The site on the lipoyl-binding domain-containing protein from Dialister posed a problem of mixed chemistry. A binder had to fit against valine, leucine and proline side chains spread over loops and strands, while accommodating the backbone polar groups and positive charges beside them. No binding was measured: the structures were computed, and every outcome was inferred from them.

Target sequence: MKNWQKAGLAAAAALLMAMPAEAAEVSQNAVLSGKVTSVVEVNTPVKEGQVLATVDSLVGPVPAVRADTDGVVTKVLVVKGQQINKQDAVAVIETK

Starting minibinder, 64 residues: SAELIRRLLRLRARAVREDPSNGRVFDYIIEQARTNPKMADYIQEMLDAGMGADLIAAFRRMLQ

Modelled complex:
Amino acid sequence: MKNWQKAGLAAAAALLMAMPAEAAEVSQNAVLSGKVTSVVEVNTPVKEGQVLATVDSLVGPVPAVRADTDGVVTKVLVVKGQQINKQDAVAVIETK
Amino acid sequence: SAELIRRLLRLRARAVREDPSNGRVFDYIIEQARTNPKMADYIQEMLDAGMGADLIAAFRRMLQ
Repeated sequence: MKNWQKAGLAAAAALLMAMPAEAAEVSQNAVLSGKVTSVVEVNTPVKEGQVLATVDSLVGPVPAVRADTDGVVTKVLVVKGQQINKQDAVAVIETK
Repeated sequence: SAELIRRLLRLRARAVREDPSNGRVFDYIIEQARTNPKMADYIQEMLDAGMGADLIAAFRRMLQ
């Protein structure tokens, strides 16, 4: 992950502190490593628990990232075919 | 490992109470955990990540 992308996320976090209490942008991170087999598109409405990305595995594609809350995907930080690791930021959602 | 097998048997009992068809899926998961070291490590990783439901779903797809 490039350092400028981390700096951009820090700036977004500062903006979230200034926003109305009902809206926040929240990073959604991988819980498994693997090669991305699918990922949601920007502007996709999502519900808590909804799969945001899958990775290839010994048992075929498995969810690697789920939405922590309801919201809308505002950023997608990975592409299909990309190798990701546990804790990598994959998507950002804006809560309702 | 024997600890993983005990964990899977406990999860099996819970899962069967919710849906009896989970029994066949867990029997396959346990067989794989006993006989395939790479698969056992992967099963452990998914369980440690709190992905028990996803583990069941993945193995169910494999049994179709």

In the starting model, helix 3 of the binder placed M39 against target L58 and V59, Y42 against target S57 and L58 with a hydrogen bond to the serine, and E45 against target L32. The binder's loop residue M51 also met L32. On helix 4, A58, F59 and M62 gathered around target V59, R61 hydrogen-bonded to the backbone of target P61, and D54 lay against target P63 while pairing with target R66. Each step applied an edit to the baseline, the best design up to that point, and was judged against it.

The first step, A49N on binder helix 3, was predicted to improve binding. Alanine had only grazed target V31, whereas asparagine formed a hydrogen bond to its backbone. Loops often leave backbone groups available for pairing, and the longer, polar side chain probably helped by reaching such a group. N49 was carried forward.

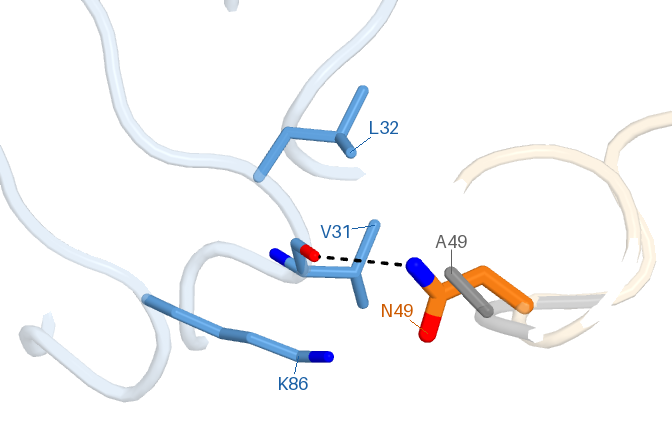
A49N is shown near target V31, L32 and K86, with the old side chain in gray, the new one in orange and target residues in blue. These views use one predicted model apiece and draw its polar contacts as dashes; the text goes by what most predictions agree on, which may be fewer bonds.

Shortening the binder's acidic side chain with E45D was predicted to impair binding severely. Glutamate had extended from helix 3 to rest on target L32, but the aspartate variant could not be placed reliably on the target. Because the charge was unchanged, the loss suggested that reach mattered, although aspartate is also less favorable in a helix. E45 was retained.

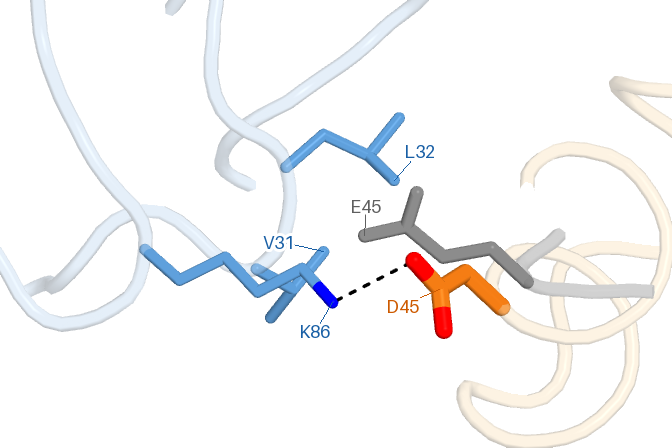
The binder edit E45D is shown with target V31, L32 and K86.

F59I, on binder helix 4, impaired predicted binding and was set aside. Isoleucine still touched target V59, as phenylalanine had, but binder M62 lost its contact with that valine. The larger aromatic ring may have helped to organize the neighboring side chains around it.

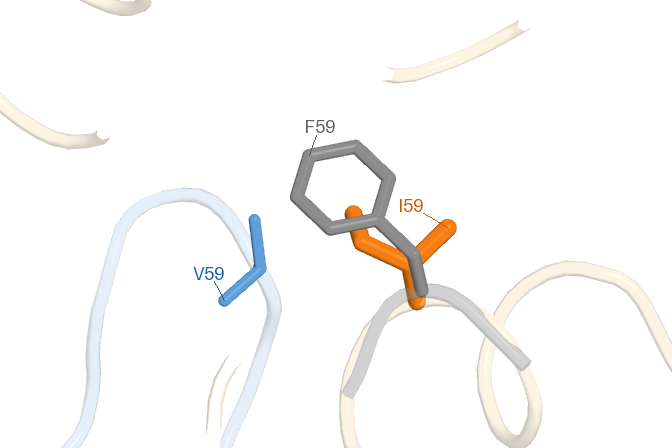
The binder edit F59I is shown beside target V59.

A large impairment was predicted for D54N, also on helix 4. Aspartate had lain against target P63 and formed a salt bridge with target R66; with asparagine, no dependable arrangement of the complex emerged. The amide is nearly the same size but neutral, which pointed to the negative charge as the important feature. The baseline kept D54.

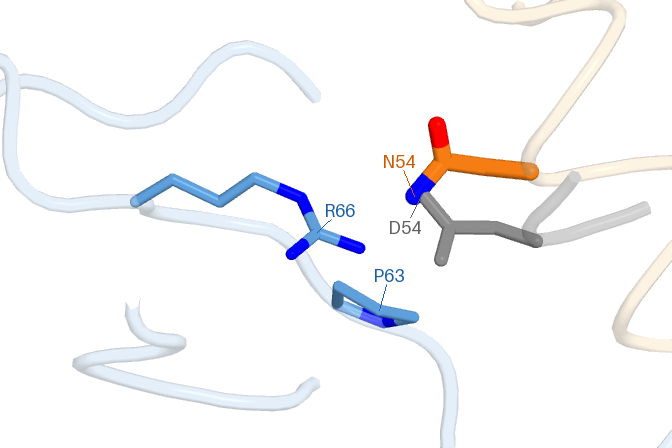
Target P63 and R66 are drawn around the binder edit D54N.

Replacing the binder's newly added asparagine, N49T, was predicted to impair binding sharply. N49 had bonded to the backbone of target V31, and the threonine variant had no well-defined position on the target. Threonine can also form hydrogen bonds, but its hydroxyl sits closer to the main chain and may have fallen short. Asparagine stayed.

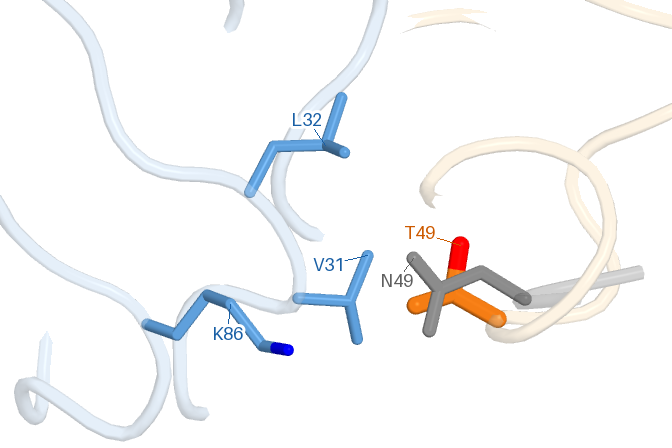
N49T on the binder appears with target V31, L32 and K86.

With E45Q, modelled binding was again greatly impaired, and the edit was dropped. Glutamine was long enough in principle to cover target L32 as glutamate had, yet the geometry of the complex became uncertain. Taken with E45D, this suggested that the position needed both length and negative charge, plausibly because target K86 lay nearby.

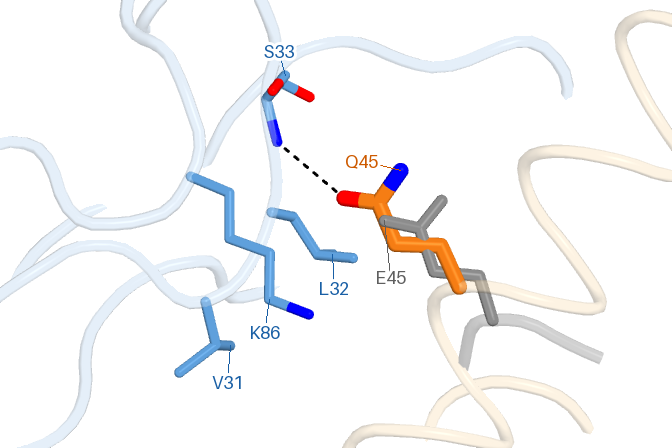
E45Q on the binder appears with target V31, L32, S33 and K86.

The next step, F59V, was predicted to impair binding strongly. The binder's new valine kept the contact with target V59, and binder M46 came to rest on target V62, but N49 lost its hydrogen bond to the backbone of target V31. These changes on another helix suggested that the smaller side chain altered how the binder sat. Neither β-branched replacement matched phenylalanine, which remained in the baseline.

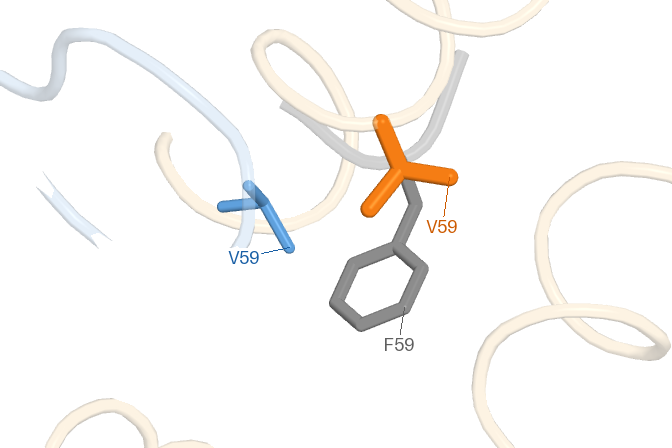
Target V59 is drawn next to the binder edit F59V.

Binding was predicted to be impaired by M62K, near the end of binder helix 4. Lysine lay against target V59 just as methionine had, so the contacts alone did not explain the result. One possibility was the cost of holding a charged group beside a nonpolar surface. M62 was kept.

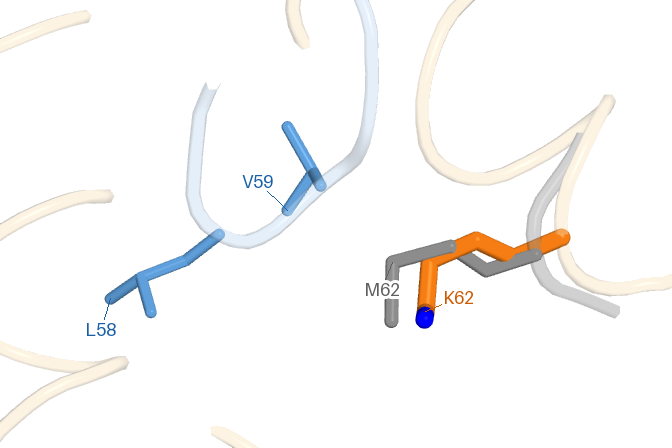
The binder edit M62K is shown with target L58 and V59.

K38W, on binder helix 3, greatly impaired computed binding and was not adopted. Lysine had made only glancing contact with target L58, and the tryptophan variant yielded no trustworthy model of the complex. Losing so marginal a contact hardly accounted for the outcome, though the rigid indole may have been difficult to accommodate at the edge of the interface.

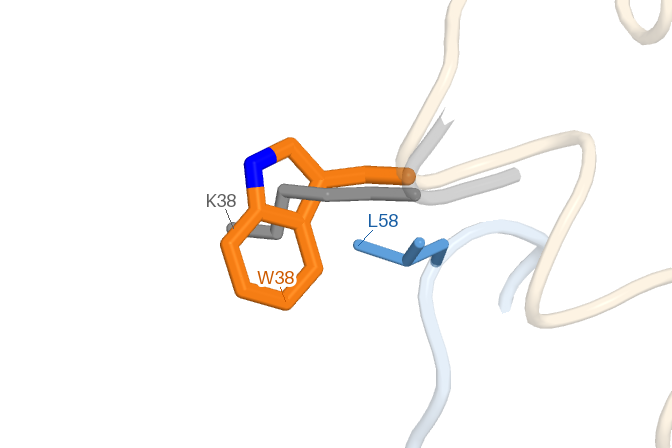
K38W on the binder is shown beside target L58.

Introducing an acid on binder helix 4 with A58D was predicted to impair binding severely. The alanine methyl group had sat directly against target V59, and after the edit the binder's placement was unresolved. A carboxylate there would probably have had to shed water against a hydrocarbon surface that offered nothing in return. Alanine was retained.

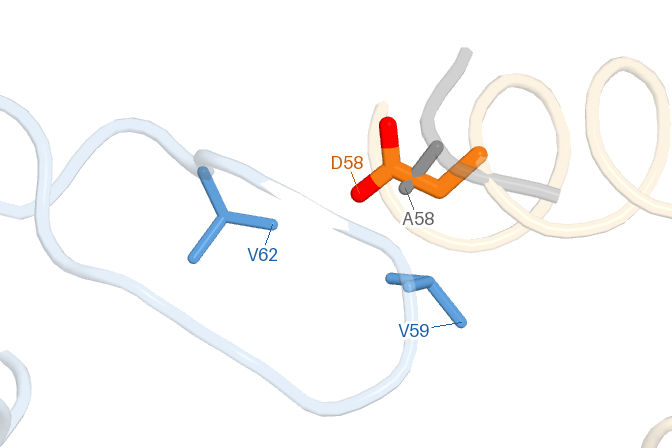
Target V59 and V62 are drawn with the binder edit A58D.

For F26V, on binder helix 2, the prediction was improved binding. Neither phenylalanine nor valine touched the target consistently, but binder N49 now rested against target V31 in addition to bonding with its backbone. The effect was presumably indirect, perhaps an adjustment in how the binder's helices fitted together, and the contacts did not establish its cause. V26 joined N49 in the baseline.

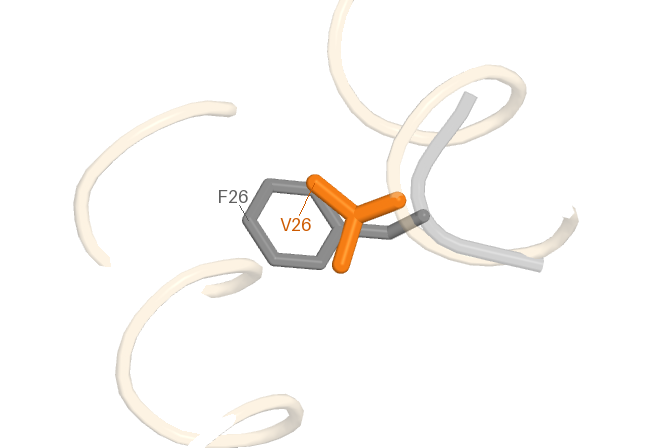
The binder edit F26V is shown alone, with no target residue close enough to be drawn.

D54Y was predicted to impair binding by a wide margin and was discarded. Where aspartate had engaged target P63 and R66, tyrosine left the bound arrangement in doubt. Aromatic rings can associate with both proline and arginine, but here a bulky neutral ring apparently could not substitute for a compact ion pair.

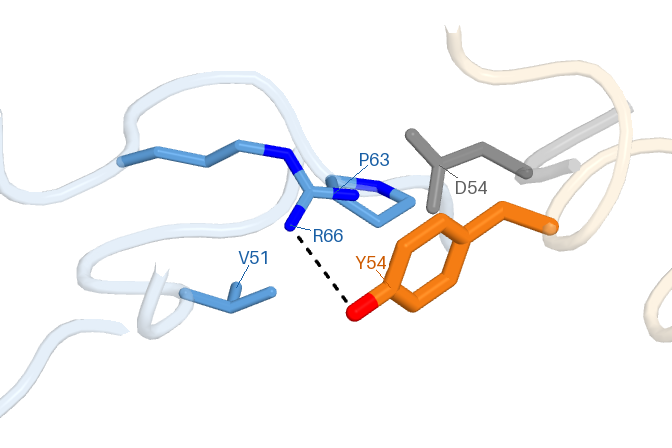
D54Y on the binder appears with target V51, P63 and R66.

Predicted binding was essentially unchanged by M62Q. Glutamine took over methionine's contact with target V59, suggesting that this binder position could accept a polar group on a flexible chain. That made the charge or shape of lysine a likelier cause of the earlier loss than polarity itself. With no clear gain, the baseline kept methionine.

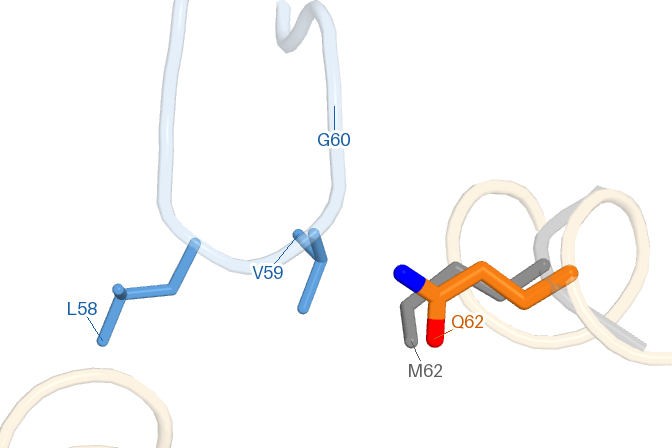
The binder edit M62Q is shown with target L58, V59 and G60.

Y42L, on binder helix 3, was predicted to improve binding greatly. In the baseline, tyrosine had lain against target S57 and L58, no longer showing the hydrogen bond of the starting model. Leucine stayed in touch with S57 but met target V59 in place of L58. Its compact aliphatic side chain probably fitted better into the nonpolar cluster around that valine, and it had no hydroxyl needing a partner. L42 was carried forward with V26 and N49.

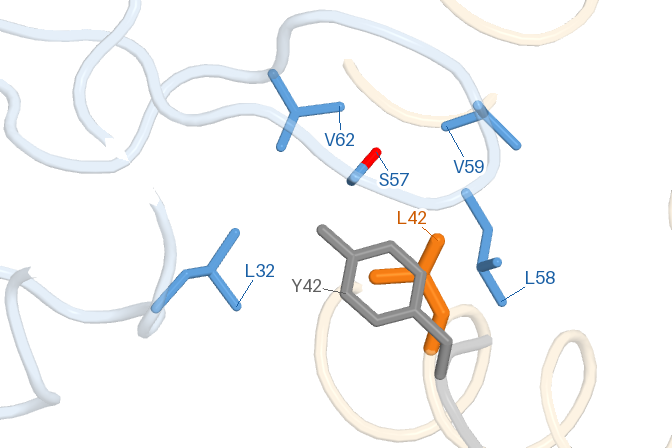
Target L32, S57, L58, V59 and V62 are drawn around the binder edit Y42L.

Enlarging the alanine on binder helix 4 with A58F severely impaired predicted binding. A58 had fitted against target V59, whereas the phenylalanine variant could not be positioned with any certainty. The ring was chemically suited to a nonpolar surface, so lack of room was the more likely difficulty. The baseline was unchanged.

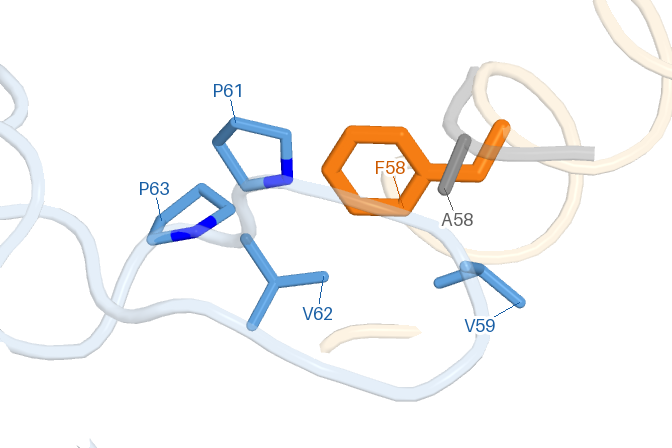
A58F on the binder appears with target V59, P61, V62 and P63.

D54M was likewise predicted to impair binding heavily and was not kept. Methionine might have covered target P63 as aspartate had, but it could not form the salt bridge to target R66, and no reliable complex was obtained. Amide, aromatic and thioether replacements had all fared poorly, consistent with a need for negative charge at this binder position.

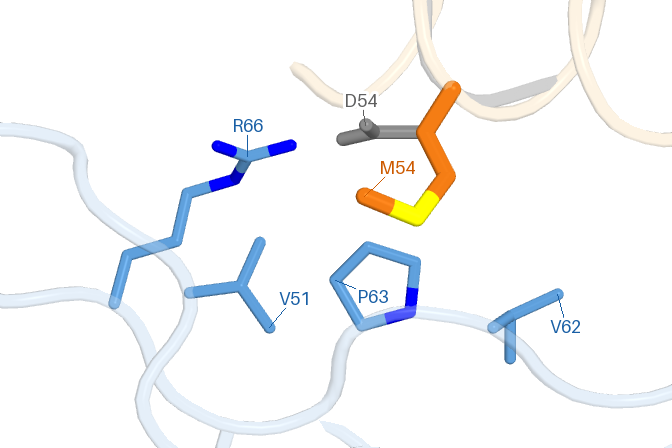
The D54M variant is laid onto the earlier design's pose, with target V51, V62, P63 and R66 drawn.

For A58L, the prediction was a large impairment of binding. Leucine kept alanine's contact with target V59 and also reached target V62, but binder M39 came away from target L58 and binder M46, which by then lay on target V62 in the baseline, lost that contact. The added bulk appeared to gain local contact at the expense of helix 3. A58 remained.

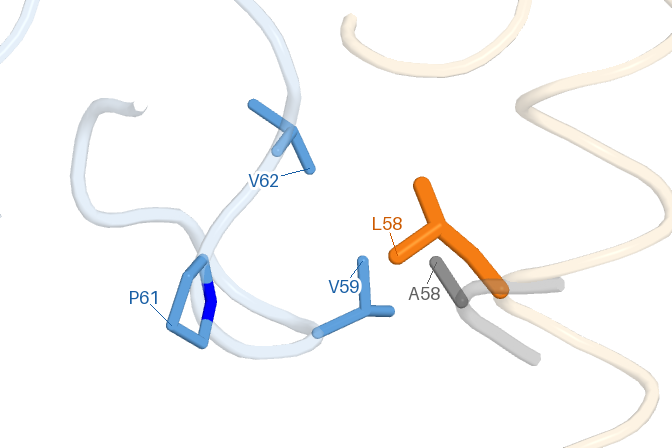
The binder edit A58L is shown with target V59, P61 and V62.

The best design overall combined F26V, Y42L and A49N. It was predicted to bind far better than the start, and its interface was modelled with confidence.

Final sequence: SAELIRRLLRLRARAVREDPSNGRVVDYIIEQARTNPKMADLIQEMLDNGMGADLIAAFRRMLQ

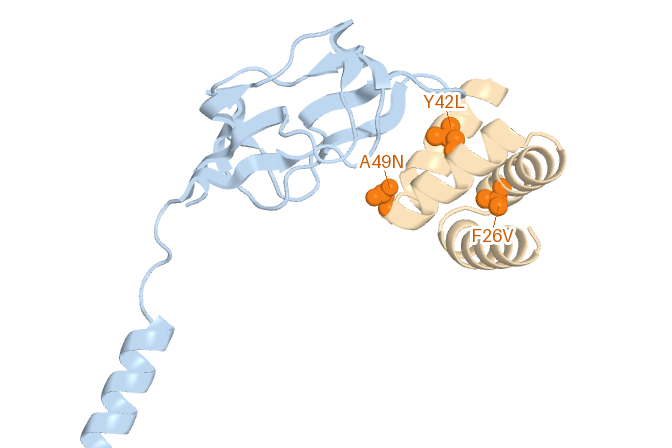
The whole final complex is shown with the target in pale blue, the binder in pale orange and the side chains that differ from the start as orange spheres.

The predictions favored a closely fitted nonpolar cluster around target V59, built from binder M39, L42, A58, F59 and M62. Size mattered differently at each position: leucine did much better than tyrosine at 42, phenylalanine outperformed isoleucine and valine at 59, and alanine was far preferable to every larger residue tried at 58. Position 62 accepted methionine or glutamine. Binder M46 on target V62 and binder M51 on target L32 and P63 extended the nonpolar surface, although these, like M39, were never edited.

Around that cluster, the models favored polar groups of suitable charge and reach. Binder D54 paired with target R66, and in the final complex binder E45 formed a salt bridge with target K86 while lying against L32. Binder N49 and the untested R61 bonded to the target backbone at V31 and P61, respectively. Away from the interface, valine was preferred to phenylalanine at binder position 26. The predictions argued against neutralizing either acid, shortening the side chain at 45 or 49, adding bulk or charge at 58, and placing lysine at 62 or tryptophan at 38.